A binder that pairs with exposed β-strands has to replace the water around their backbone with hydrogen bonds of its own, while fitting its side chains among aromatic, aliphatic and charged neighbors. Here that problem was posed by a DUF4352 domain-containing protein from Thermodesulfobacteriota, possibly just one domain of it.

Target sequence: MGYIYYCVWKSWWSDRLSDNKFLNKKPDAKFLFIKISVKNEASKARVIPPFKLIDQSGAEYDIYYGGWAVSGSIGVIENLNPQVKKEGFLVFDVPPHNQYFLNVSGGYWSSEIALIRLSPKG

Starting minibinder, 87 residues: MSEEERLEELAERAREALKRGEEVPVALILPDGSYRAFVLRSRKDEDGDPVAEVSVVSFDRKSSGKRRYTVEVELPNGSEIVLIFSD

This is the structural model for those sequences.
């Protein structure tokens, strides 16, 4: 037994994916960026489940597929060794007027979930 | 008292400890004391903005939860977290 630590530092809206004009795709709705840290505080390696947003109606949103183009983006965390911490950005393409919660969990074998309400700037 | 009332009482005690500035595991531990599902911390970044910190219990084998519970916690720094777990 152990824990997966999550820290949501900040979140913000953007009409742009990046400052690099060759990688700067337009969203269908609006980009929501989230800066997070994830640390494996268990004694064995963990796969971190893909991050999802949940809105106030219960709708689920996956990470934006083009987010790989963002420097420092977090995609799939396939193997996080004990005590290793990963920090970076998540990018979602979602309607800007909903309330969003970031779904974080105890990993593949665990049913415990925390929904962290976001307060995006912008 | 019902299990729902016990969970609310435990959550309230955790909220009170957080108000005292303690780093408190929100021990949504079932009355049988089986484990701590979450650890919550209230903090601010260097600019004074609220930062949500949560540790979620992680097993290396499937747990056998039967009922799901939902508890909402507002941290003293204004962050809001919804906890979902099984017993």
């Amino acid at each position: 037994m152990g824990y997966i630590y999550y820290c949501v530092w900040k979140s913000w809206w953007s009409d742009r994916l990046s400052d690099n004009k060759f990688l700067n795709k337009k969203p269908d709705a609006k980009f929501l960026f989230i800066k997070i840290s994830v640390k494996n505080e268990a004694s064995k390696a963990r796969v971190i489940p893909p991050f999802k947003l949940i809105d106030q109606s219960g709708a689920e949103y996956d990470i934006y597929y083009g987010g790989w183009a963002v420097s420092g983006s977090i995609g799939v965390i396939e193997n996080l060794n004990p005590q290793v911490k990963k920090e970076g950005f998540l990018v979602f393409d979602v309607p800007p007027h909903n309330q969003y919660f970031l779904n974080v969990s105890g990993g593949y074998w665990s049913s415990e979930i925390a929904l962290i309400r976001l307060s995006p700037k912008g | 008292m019902s299990e729902e009332e016990r969970l609310e009482e435990l959550a309230e005690r955790a909220r009170e400890a957080l108000k005292r500035g303690e780093e408190v595991p929100v021990a949504l531990i079932l009355p049988d004391g089986s484990y701590r599902a979450f650890v919550l911390r209230s903090r601010k970044d260097e600019d004074g903005d609220p930062v949500a910190e949560v540790s979620v219990v992680s097993f290396d084998r499937k747990s056998s939860g039967k009922r799901r519970y939902t508890v909402e916690v507002e941290l003293p720094n204004g962050s809001e977290i919804v906890l979902i777990f099984s017993d």

Binder strand 3 initially paired with the target's G2 to V8, strand 5 paired with its I113 to R117, and strand 2 added side-chain packing. All structures and effects on binding came from a prediction model, and none was measured. Mutations always refer to the binder, and each trial was compared with the parent sequence, the best design up to that point.

Trial 1 combined A52→L, S58→K and L83→G. A52 paired with the target's V8, loop residue S58 hydrogen-bonded to its G2, R46 and G106, and L83 grazed its I113 and A114. Carrying these mutations, the binder was predicted to attach far less firmly. No reliable pose emerged. Lysine may have overfilled the serine's niche, though the mutations could not be judged separately.

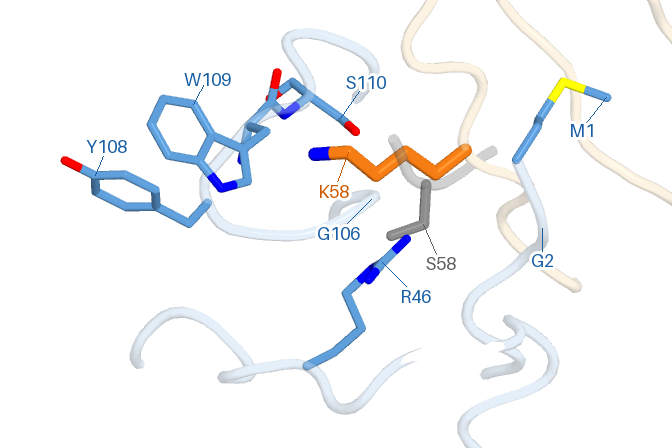
S58→K overlaid on the parent's pose near target G2, R46 and G106, with the old side chain gray, the new one orange and target residues blue. The close-ups each come from a single predicted structure, whose polar contacts are dashed; some don't hold up in repeat predictions, and the text doesn't count them.

Trial 2 made S86→K in strand 5, where serine lightly touched the target's S111 and E112. Following this mutation, the complex showed impaired predicted binding. Lysine packed against S111, and the contacts did not explain the loss.

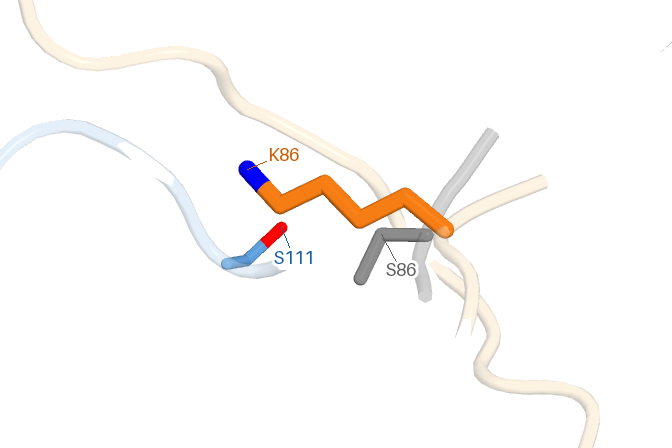
S86→K beside target S111.

Trial 3 made K44→I at a strand 2 position without lasting target contact. The predicted effect on binding was favorable, and this became the parent sequence. Isoleucine made no lasting contact either, but binder D60 switched its salt bridge from the target's K44 to its R46, and binder F85 met target E112. The benefit was probably indirect, perhaps from isoleucine's preference for strands.

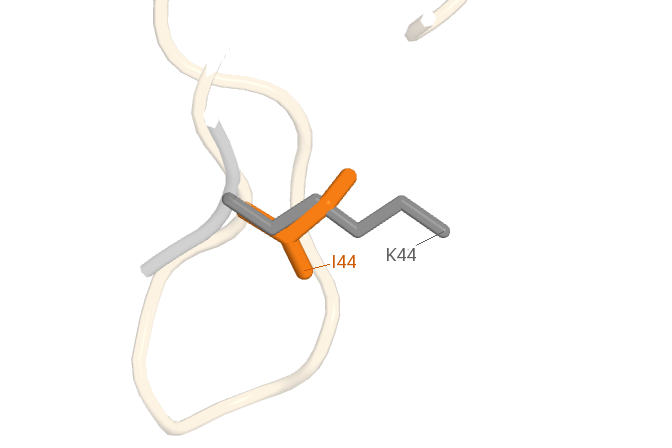
K44→I, with no target residue close enough to draw.

Trial 4 combined V39→R, V56→Y and V57→F. V39 and V57 both rested on target Y3, while V56 paired with target I4 and nestled against Y6, S105, G106 and E112. When binding was modelled, the mutations hurt it badly. No credible pose was found, suggesting too much bulk in a tightly packed region.

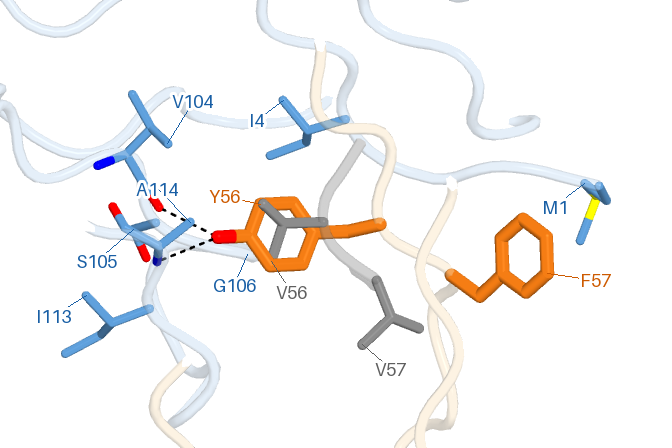
V56→Y and V57→F near target M1, I4, S105 and G106.

Trial 5 combined S58→R, I81→P and L83→M. S58 held its loop hydrogen bonds, while I81 and L83 lay by target A114. With these changes, the binder was expected to hold far less firmly, and it had no dependable pose. Arginine could have crowded the loop, and proline, lacking an amide hydrogen, could have disrupted strand 5.

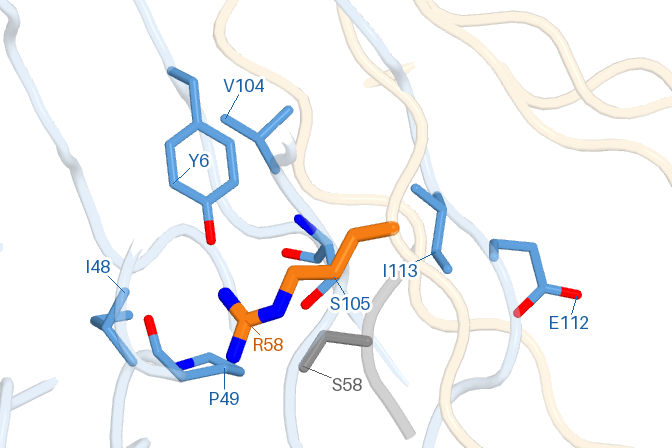
S58→R overlaid on the parent's pose near target Y6, S105 and E112.

Trial 6 made V82→I, where valine paired with and packed against target L115. Afterward, the complex showed essentially unchanged predicted binding. Isoleucine kept those contacts and reached target F101, so there seemed to be spare room, but the parent sequence retained valine.

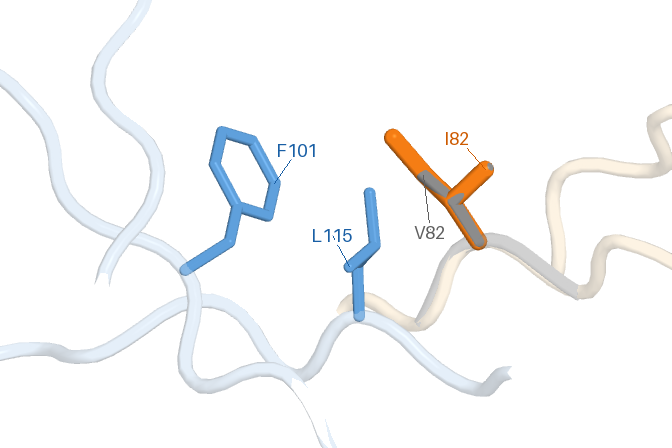
V82→I beside target F101 and L115.

Trial 7 made E53→R in strand 3, where glutamate hydrogen-bonded to target Y5 and lay against Y5 and C7. The computed effect was strongly unfavorable. The complex could not be placed with confidence, perhaps because a longer, positive side chain was unsuitable beside the binder's own arginines on strand 2.

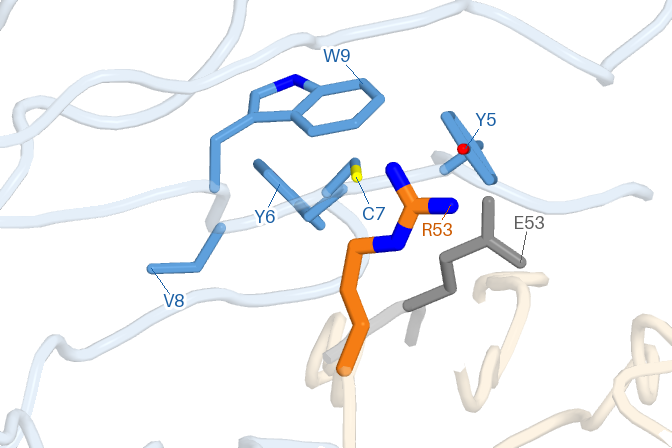
E53→R overlaid on the parent's pose near target Y5 and C7.

Trial 8 made R36→Y in strand 2, where arginine's hydrogen bond to target Y3 involved backbone. In the model, this mutation severely hurt binding and left no reliable pose. That contact did not explain the loss, although removing a positive charge near target E112 may have mattered.

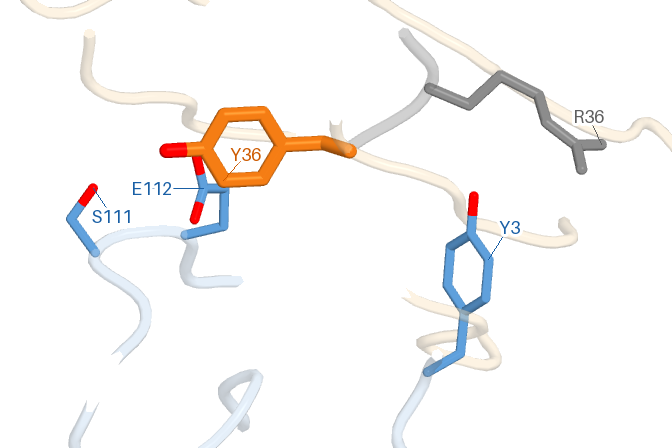
R36→Y overlaid on the parent's pose near target Y3, S111 and E112.

Trial 9 combined V39→I, S55→G and V57→P. All three old residues touched target Y3, and V57 also met M1, S110 and E112. Carrying these mutations, the binder was predicted to attach much more firmly, and it became the parent sequence. I39 spanned the target's Y3 and Y5, G55 made little contact, and P57 lay on Y3 and E112. Binder R36 gained a salt bridge to target E112, and binder R41 replaced E53 in hydrogen-bonding to target Y5. The sheet may have settled better around the tyrosines, but no mutation could be credited alone.

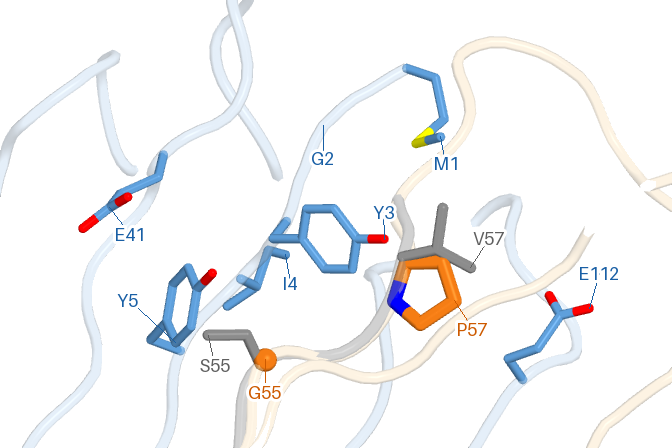
V57→P and S55→G near target M1, Y3, Y5 and E112.

Trial 10 combined R36→K, I44→Y and E80→Q. R36 bridged to target E112, I44 brushed W9, and E80 paired with R117. Following these mutations, predicted binding was about the same, so they were not kept. Lysine preserved the salt bridge, tyrosine remained peripheral and glutamine kept the backbone pairing, which plausibly explained the tolerance.

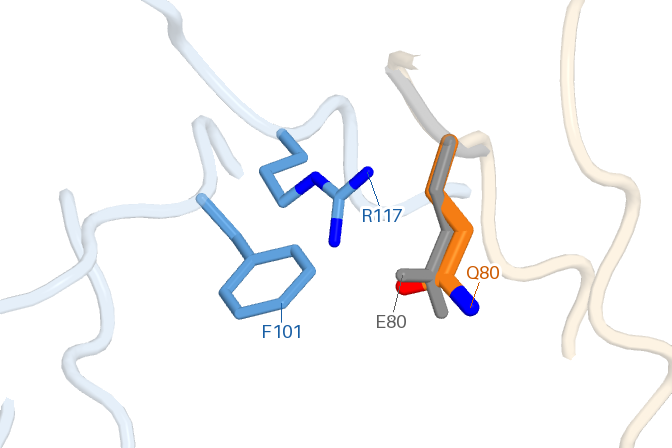
E80→Q beside target F101 and R117.

Trial 11 combined R36→E, S63→G and I81→Q. R36 was bridged to target E112, loop residue S63 hydrogen-bonded to W109 and S111, and I81 packed against I116. The modelled effect on binding was very unfavorable. E36 now faced a like charge, G63 lost the hydrogen bonds and Q81 hardly reached target I116. Each could have contributed.

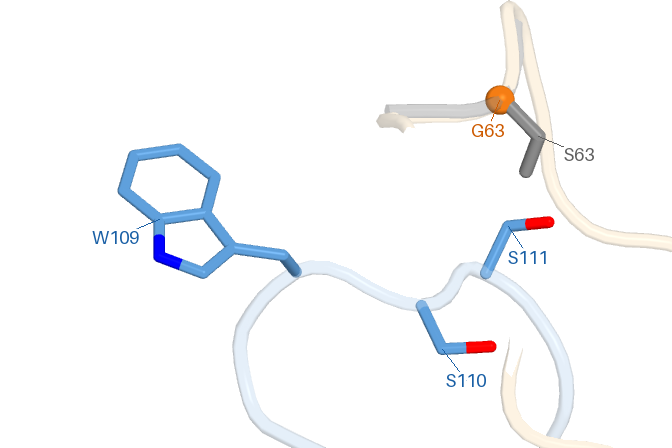
S63→G near target W109, S110 and S111.

Trial 12 combined V54→W, E80→W and S86→R. V54 paired with target Y6 and touched A114 and I116, E80 paired with R117, and S86 met S111 and E112. Modelling indicated that the mutations greatly hurt binding, with no trustworthy pose. Tryptophan may have been too large at 54, where valine contacted both target strands, but this was not tested alone.

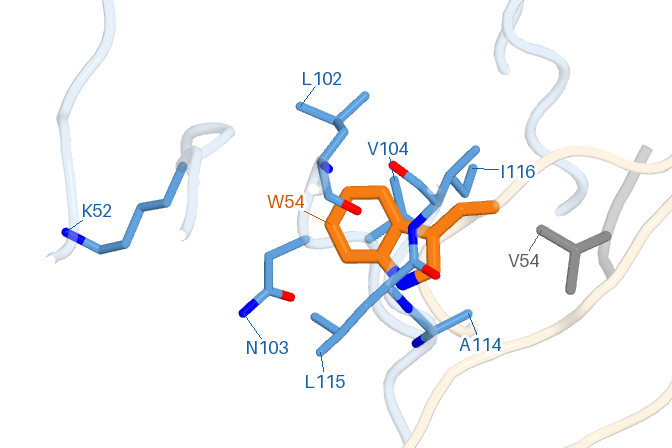
V54→W overlaid on the parent's pose near target V104, A114 and I116.

Trial 13 made F59→D in the loop, where phenylalanine lay on target M1 and had a backbone hydrogen bond with S110. With aspartate, the binder was expected to attach more firmly, and this became the parent sequence. D59 only skimmed the target's M1, R46 and S110, while binder P57 now packed against M1. A small acid may have suited the vicinity of R46, although it formed no salt bridge.

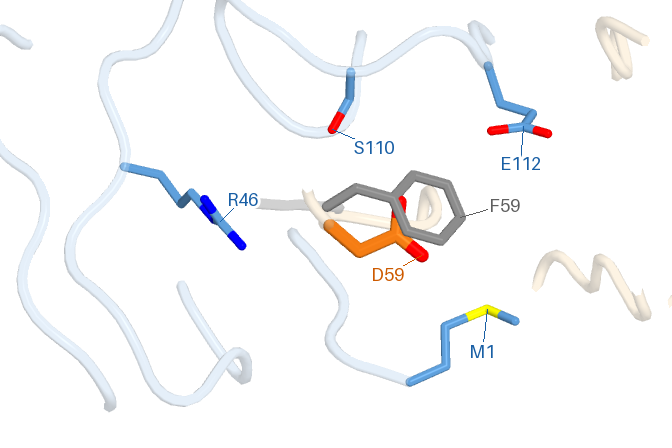
F59→D near target M1, R46 and S110.

Trial 14 made F38→W in strand 2, where phenylalanine rested against target E112 and I113. The resulting complex showed sharply impaired predicted binding. Tryptophan kept only E112, and binder P57 and V82 lost their packing on target M1 and L115, respectively. The larger ring probably shifted the interface.

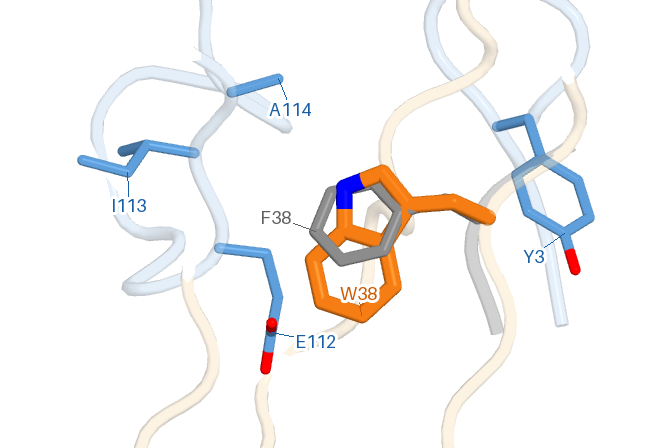
F38→W near target Y3, E112, I113 and A114.

Trial 15 revisited V82→I in the current parent sequence, whose valine still paired with target L115. The computed effect was essentially null, and valine stayed. Isoleucine again reached target F101, apparently a dispensable contact.

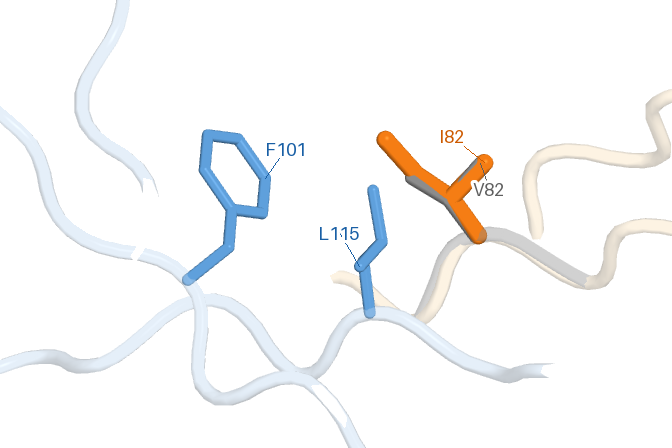
V82→I with target F101 and L115.

Trial 16 combined R41→K, E53→D and S86→D. R41 hydrogen-bonded to target Y5 and bridged to target E41, E53 lay on Y5 and C7, and S86 touched S111. Evaluated computationally, the mutations hurt binding. D53 kept its packing and D86 paired with target S111, but K41 lost both polar interactions, a plausible though unisolated cause.

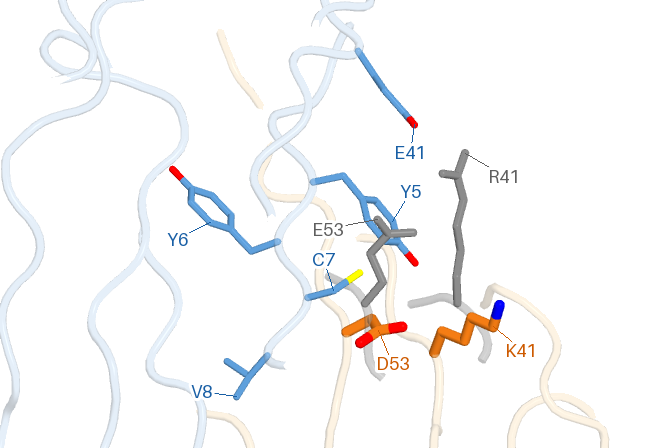
E53→D and R41→K near target Y5, C7 and E41.

Trial 17 made V82→F, replacing the valine against target L115. Carrying phenylalanine, the binder was predicted to attach about as firmly, and the mutation was not adopted. The ring reached target F101 and backbone pairing persisted, but binder V54 and E80 lost some packing, possibly offsetting any gain.

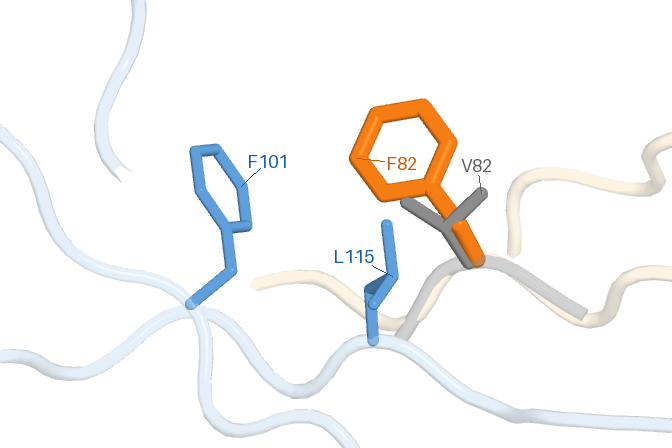
V82→F beside target F101 and L115.

Trial 18 combined F38→L, P57→F and I81→Y. F38 touched the target's E112 and I113, P57 its M1, Y3 and E112, and I81 its I116. Following these mutations, predicted binding was greatly impaired. L38 moved to target A114, Y81 left I116, and although F57 kept proline's partners, binder A37 and R41 lost hydrogen bonds to target Y3 and Y5. The changes together seemed to disturb the fit of the sheet.

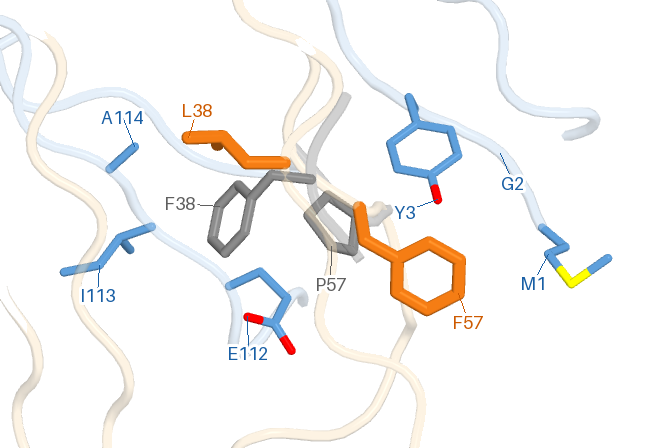
P57→F and F38→L near target M1, Y3, E112 and I113.

The best design was therefore that of trial 13, carrying V39→I, K44→I, S55→G, V57→P and F59→D. It had a confidently modelled interface and far better predicted binding than the start.

Final sequence: MSEEERLEELAERAREALKRGEEVPVALILPDGSYRAFILRSRIDEDGDPVAEVGVPSDDRKSSGKRRYTVEVELPNGSEIVLIFSD

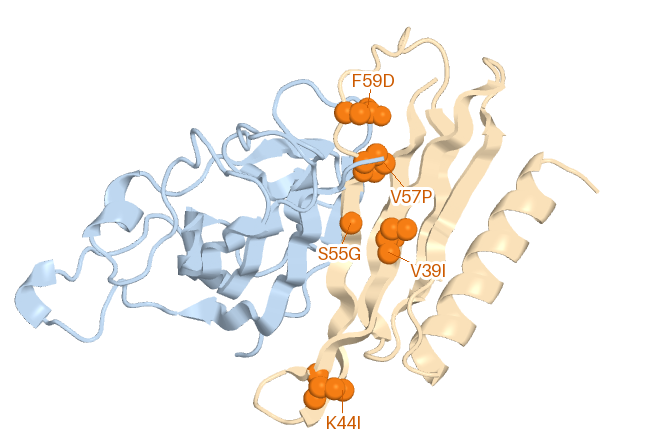
The final complex, with the target pale blue, the binder pale orange and side chains differing from the start as orange spheres.

For this target, the predictions favored backbone pairing along both strands: binder V54, V56 and S58 with target Y6, I4 and G2, and binder E80, V82 and I84 with target R117, L115 and I113. They favored compact residues along binder positions 54 to 58, with I39, G55 and P57 as a set around target Y3, and phenylalanine at 38 against target I113. Position 82 accepted several hydrophobic sizes without benefit.

Around that core, the preferred binder residues were a positive one at 36 facing target E112, arginine at 41 reaching target Y5 and E41, an acid at 53, isoleucine at 44 and 81, aspartate at 59 and serine at 86. The predictions argued against tryptophan at 38, tyrosine at 36 and arginine at 53. From combined mutations only, they also cautioned against an acid at 36 and bulky side chains at 54, 56, 57 and 58.